# Substitutions in a minibinder against a TF-B3 domain-containing protein

The starting design is an 87-residue minibinder that lays its first helix across a TF-B3 domain-containing protein from Liquidambar formosana. Nothing here has been made or tested: the structures and the effects on binding are all predictions.

Target sequence: MAAFDLNSYPWAIRKQLTASDVNGSSRLLLPTESVEDHVLTYFDQLRIAEIESKRGARVVVRDVDTNSEHHLTFKRWPSTNSYVLINNWKHDFVRRKNLRQGDEILLLWNRSESAFYFSALLHHAAAI

Starting design: DILLFLKRFRLRLRRFMYENIREFKKRLRAAAGIDGDDDDEDDDEEVKKDPAFQAMLRRNFKAFKRKHADVYNNPPLFSLFLRLYGQ

The two are predicted to dock like this:
Amino acid sequence: MAAFDLNSYPWAIRKQLTASDVNGSSRLLLPTESVEDHVLTYFDQLRIAEIESKRGARVVVRDVDTNSEHHLTFKRWPSTNSYVLINNWKHDFVRRKNLRQGDEILLLWNRSESAFYFSALLHHAAAI
Amino acid sequence: DILLFLKRFRLRLRRFMYENIREFKKRLRAAAGIDGDDDDEDDDEEVKKDPAFQAMLRRNFKAFKRKHADVYNNPPLFSLFLRLYGQ
Repeated sequence: MAAFDLNSYPWAIRKQLTASDVNGSSRLLLPTESVEDHVLTYFDQLRIAEIESKRGARVVVRDVDTNSEHHLTFKRWPSTNSYVLINNWKHDFVRRKNLRQGDEILLLWNRSESAFYFSALLHHAAAI
Repeated sequence: DILLFLKRFRLRLRRFMYENIREFKKRLRAAAGIDGDDDDEDDDEEVKKDPAFQAMLRRNFKAFKRKHADVYNNPPLFSLFLRLYGQ
């Protein structure tokens, strides 16, 4: 198994988990401008229309910490006009990785694999 | 890369429109005493025709144009944007 240097990845999206990301619905709320700049800018119009549809777009999220693949839905959430990962976020990430409010997560859209890369190894207490 | 820059601008413009529609509907619901958010976008095209919405949009667009003056005050760049996305 190859060890990856997390600092060498171009992690474009960093977020400290809120209470609603871990205790609420099964959804991760993503920073809108970061998603526009680092994810949507690489999608064609059909893919963007799918993300903006009621169904959303099925995506792969690869957890680099555990070398595992997970299938979630990526969509625009109209009421907040923001982007989310839903359907299996709580089961596959919050519960499986014991994620808590204040934990920092990292996301990257990998263009060559057409998948998100995810890491949560950097704890908020270690961010200093 | 000018094409990447214009695609990001288009995403900003799309978000600006969504935000204005959402805010207008929020005002209408508050005026009617209706609680909660509305995720239904089926009436968005009708909202765009509402003169009160159009007036709100014009006021908010002044700030948007200033923020994106690098596009709006560059006629060749704005022309290119319209050719790529103006349909």

Along that helix, L4, K7 and L11 lie against target T41, while R8, R12 and R15 face an acidic patch formed by target E33, E36 and D37. Binder R14 and Y18 meet target E52, and binder R22 and the following loop reach the target loop around S79. Each trial alters the running best, initially this design, and is judged against it.

Trial 1. My read on R12A is a probable loss in predicted affinity. The arginine forms salt bridges with target E36 and D37, which alanine has neither the reach nor the charge to keep. The variant cannot be placed on the target with confidence, suggesting that this charge pairing helps seat the helix. R12 stays.

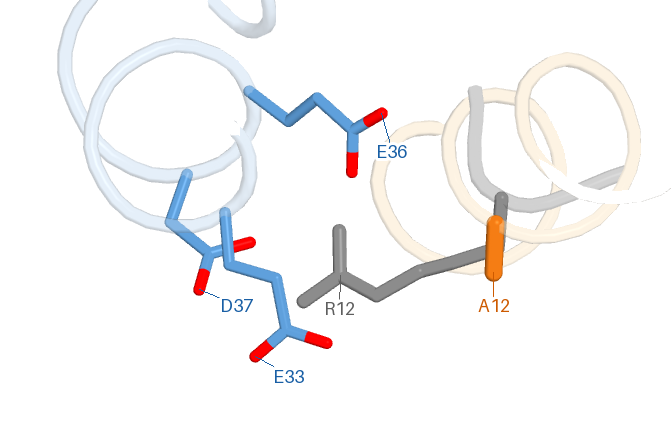
R12A beside target E33, E36 and D37, with the variant laid onto the earlier pose, the old side chain gray, the new one orange and the target's residues blue. Throughout, dashed lines are the polar contacts of just the one model drawn; the text counts only contacts that most of the models share.

Trial 2. When E19D is modeled, the complex is stabilized. The glutamate only grazes target N81, whereas aspartate, one carbon shorter, hydrogen bonds to it. The backbone of binder R15 also gains a bond to N81, though binder L4 slips off target T41. The shorter side chain seems to suit the spacing here, and E19D enters the running best.

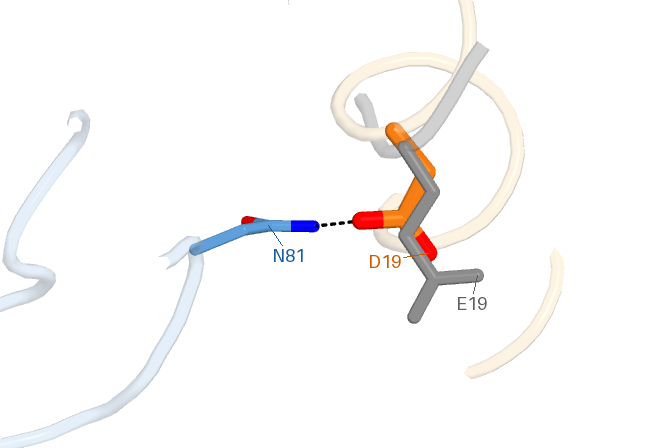
E19D with target N81.

Trial 3. R10Y is predicted to be favorable for binding. Both side chains lie against target Q45 and hydrogen bond to it. Meanwhile, binder L4 loses touch with target Y42, and binder R8 loses its bond to the backbone of target D37. A rigid ring may sit better against glutamine, but the contacts do not explain the gain. R10Y is carried forward.

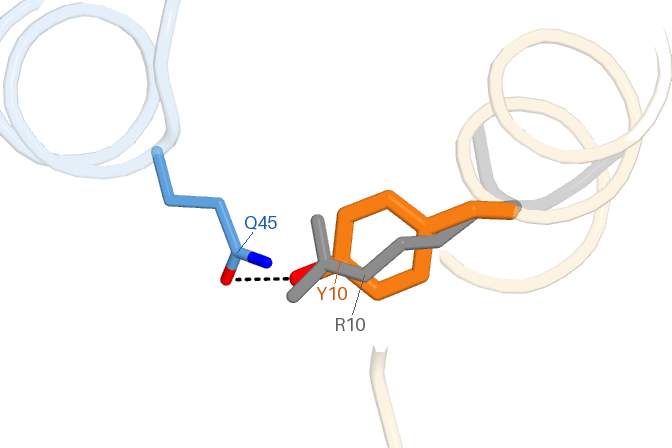
R10Y with target Q45.

Trial 4. The combined Y18W, D42Y and A63R change helps predicted binding. Tryptophan keeps the tyrosine's hydrogen bond to target E52 and its contact with target E52 and R76, while offering a broader ring. D42Y gives up a salt bridge to target K54, binder E41 leaves target R76 and P78, and position 63 makes no lasting contact either way. No single substitution can take the credit, and all three join the running best.

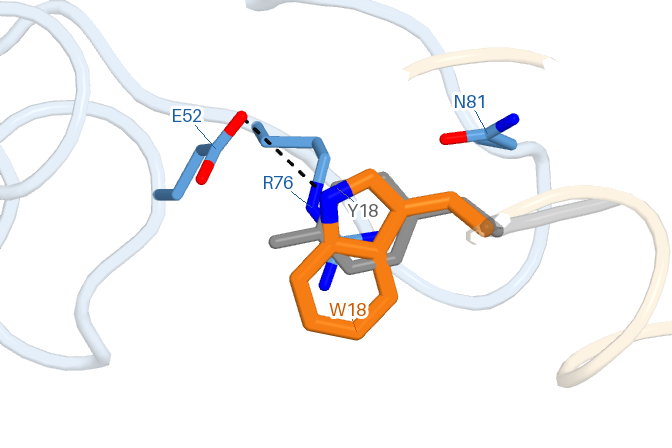
Y18W with target E52, R76 and N81.

Trial 5. For L4M, R14S and R22A together, the predicted call is sharply reduced binding. L4 only brushes target T41, but R14 forms a salt bridge with target E52, and R22 rests against target S79 and T80, bonding to the S79 backbone. The variant has no reliable placement. Shortening the arginines is the likelier cause, though the effects cannot be separated, and none of the substitutions is kept.

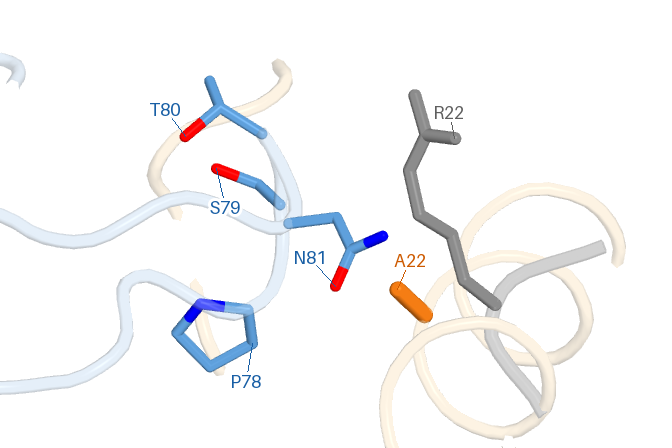
R22A with target P78, S79, T80 and N81.

Trial 6. L3E probably improves binding, according to the prediction. Neither residue stays in touch with the target, so the contacts offer no explanation. Glutamate near the start of a helix often stabilizes it, which is one possible reason. L3E becomes part of the running best.

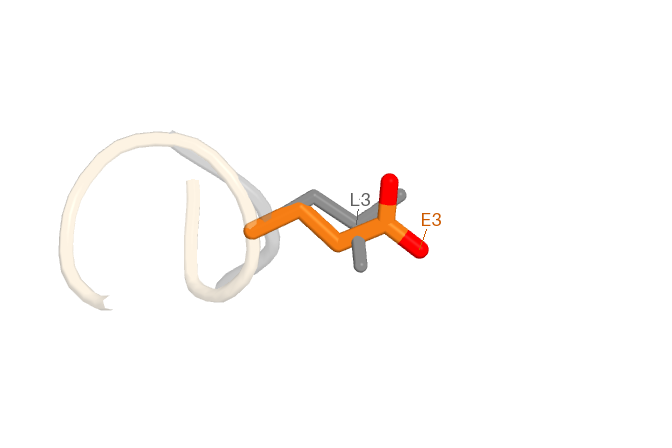
L3E, with no target residue close enough to draw.

Trial 7. I read W18Y, L28K and D40N together as a probable drop in modeled affinity. Tyrosine makes the same contacts with target E52 and R76 as tryptophan, and position 28 has no lasting contact before or after. Neutral N40 lacks the salt bridge from binder D40 to target K54, and binder Y10 stops resting on target Q45. The lost charge pair or the smaller ring could be responsible. The set is dropped.

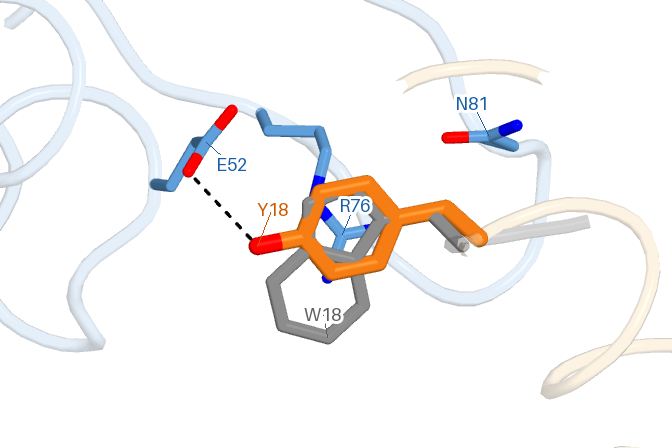
W18Y with target E52, R76 and N81.

Trial 8. When R8A is modeled, the complex is strongly destabilized. The arginine lies against target D37 and forms a salt bridge with it, while alanine hardly reaches target D37 or T41. Binder L4 regains target Y42, but binder Y10 loses contact with target Q45, W18 its bond to target E52, and R22 its contact with target T80. Such distant losses suggest that R8 positions the whole helix, and it is retained.

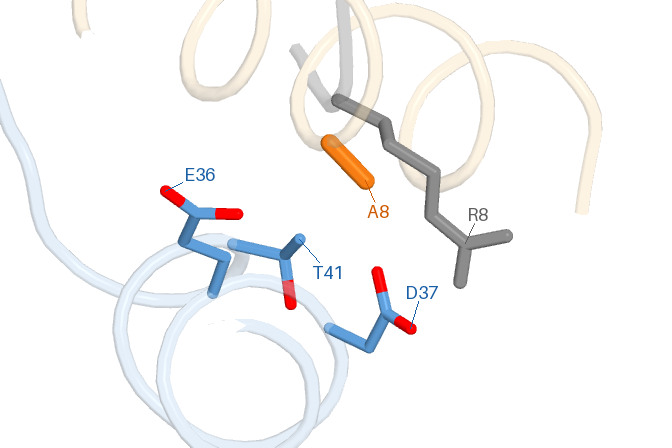
R8A with target E36, D37 and T41.

Trial 9. L11W is predicted to be highly unfavorable for binding. Leucine nestles among target E36, L40 and T41, giving a largely polar interface a nonpolar center. With tryptophan, no dependable binding arrangement emerges, perhaps because the ring is too large for that space. Leucine remains.

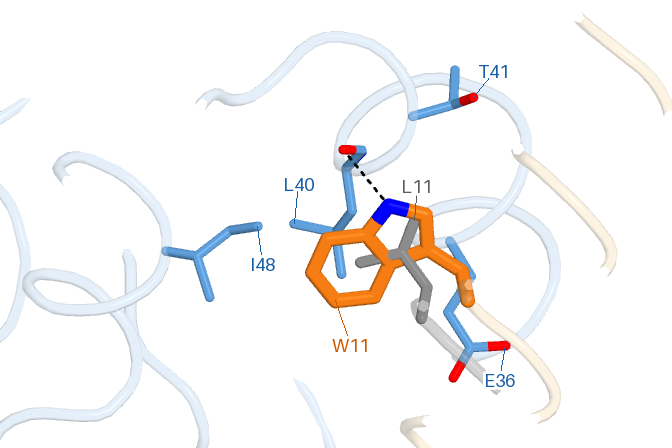
L11W with target E36, L40, T41 and I48.

Trial 10. The R8Q, R12Q and R22E change badly hurts predicted binding. R8 pairs with target D37, R12 with target E33, E36 and D37, and R22 bonds to the backbone of target S79. Glutamine is polar but uncharged, and glutamate cannot donate a hydrogen bond to a backbone carbonyl. The variant's position is left uncertain, consistent with the alanine results at 8 and 12, although the blame cannot be divided. All three arginines stay.

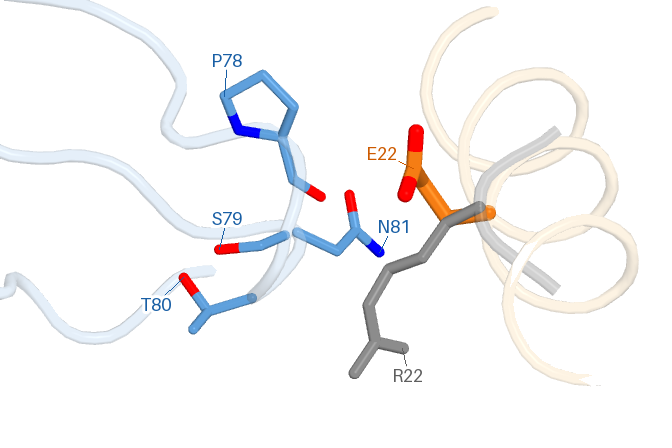
R22E with target P78, S79, T80 and N81.

Trial 11. On D19Y, the prediction calls for much weaker binding. The aspartate's hydrogen bond to target N81 gives way to a glancing touch, binder R22 leaves target T80, and binder D39 leaves target P78. Like the original glutamate, tyrosine appears too long to engage N81, and its bulk may disturb its neighbors. D19 is kept.

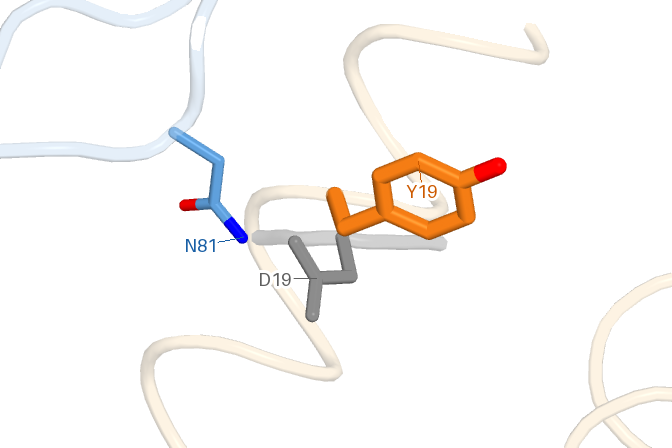
D19Y with target N81.

Trial 12. L11F probably impairs binding severely in the model. Phenylalanine is smaller than tryptophan, yet it too leaves the binder without a trustworthy placement, where leucine fits against target E36, L40 and T41. Hydrophobicity alone seems insufficient, and the site probably prefers a compact, branched shape to a flat ring. The running best is unchanged.

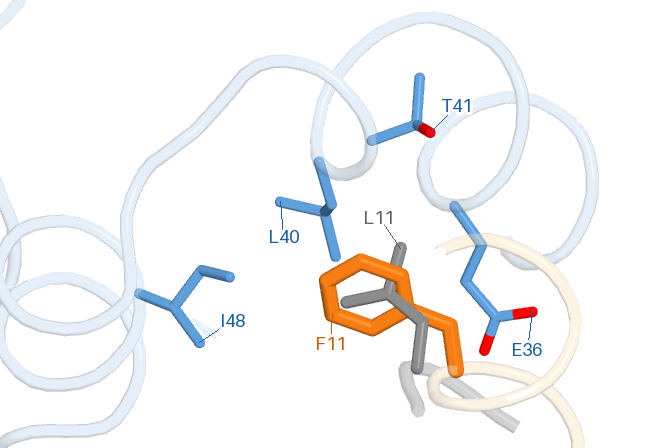
L11F with target E36, L40, T41 and I48.

Trial 13. My reading of W18E is a large loss in expected affinity. Tryptophan covers target E52 and R76 and donates a hydrogen bond to E52, as tyrosine can. Glutamate lacks both the ring and the donor, and would bring like charge toward E52. That may be why the variant finds no convincing position. W18 stays.

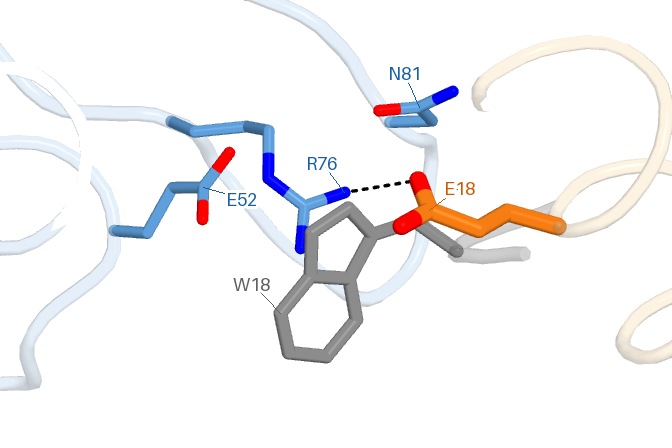
W18E with target E52, R76 and N81.

Trial 14. With K7E modeled, the complex is greatly destabilized. Lysine runs along target T41 and hydrogen bonds to the backbone of target F43. Glutamate cannot donate that bond and may be repelled by nearby target D44. The model cannot settle where this variant sits, and K7 is retained.

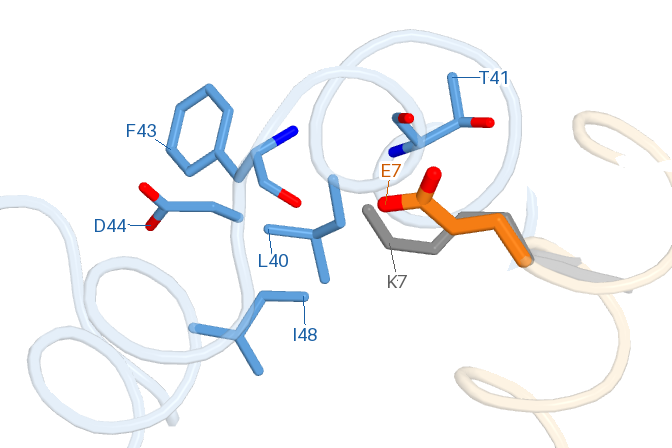
K7E beside target L40, T41, F43, D44 and I48, with the variant laid onto the earlier pose.

Trial 15. D19N is computed to be very unfavorable for binding. Asparagine still hydrogen bonds to target N81, and binder W18 gains contact there. However, W18 loses its bond to target E52, while binder Y10 and the backbone of binder L84 lose contacts with target Q45. Since the size hardly changes, aspartate's charge or bonding geometry probably matters along with its length. Aspartate remains.

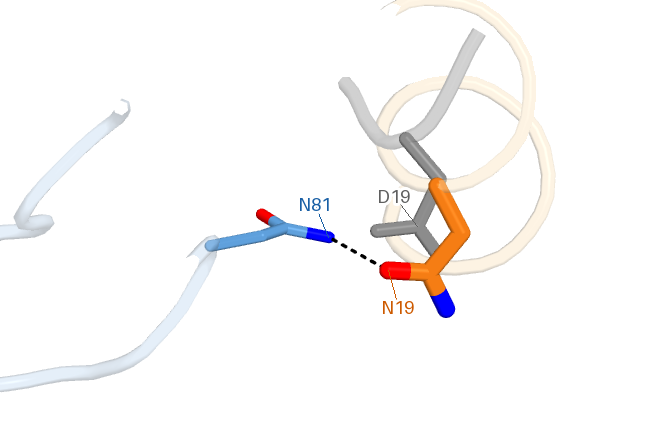
D19N with target N81.

Trial 16. The K48R change is about neutral for predicted binding. In the binder's second helix, neither lysine nor arginine makes lasting contact with the target, and the positive charge is preserved. K48R is not adopted.

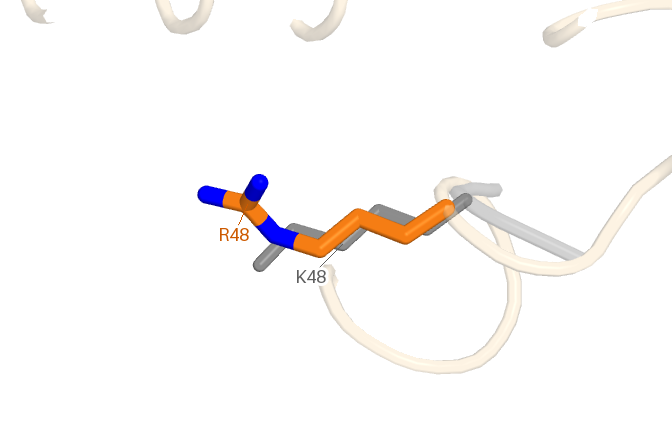
K48R, with no target residue close enough to draw.

The best design overall comes from trial 6 and carries L3E, R10Y, Y18W, E19D, D42Y and A63R. It is predicted to bind far better than the start, with a confidently modeled interface.

Final design: DIELFLKRFYLRLRRFMWDNIREFKKRLRAAAGIDGDDDDEYDDEEVKKDPAFQAMLRRNFKRFKRKHADVYNNPPLFSLFLRLYGQ

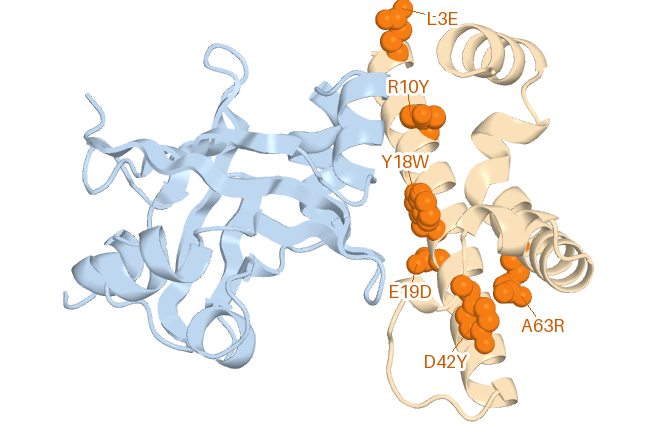
The whole final complex, with the target pale blue, the binder pale orange and the side chains that differ from the start as orange spheres.

Against this target, the predictions favor a helix with long, positive side chains facing the acidic patch: R8 at target D37 and R12 across target E33, E36 and D37. They also favor K7 at the backbone of target F43, leucine at 11 against target L40 and T41, tyrosine at 10 beside target Q45, an aromatic hydrogen-bond donor at 18 for target E52, and aspartate at 19 for target N81. Binder R14, R22 and D40 make useful-looking contacts but are changed only in combination, and R15, which pairs with target E36, is never varied. The predictions argue against trimming the arginines at 8 and 12, placing acids at 7 or 18, putting rings at 11 or 19, and exchanging D19 even for its neutral look-alike, asparagine.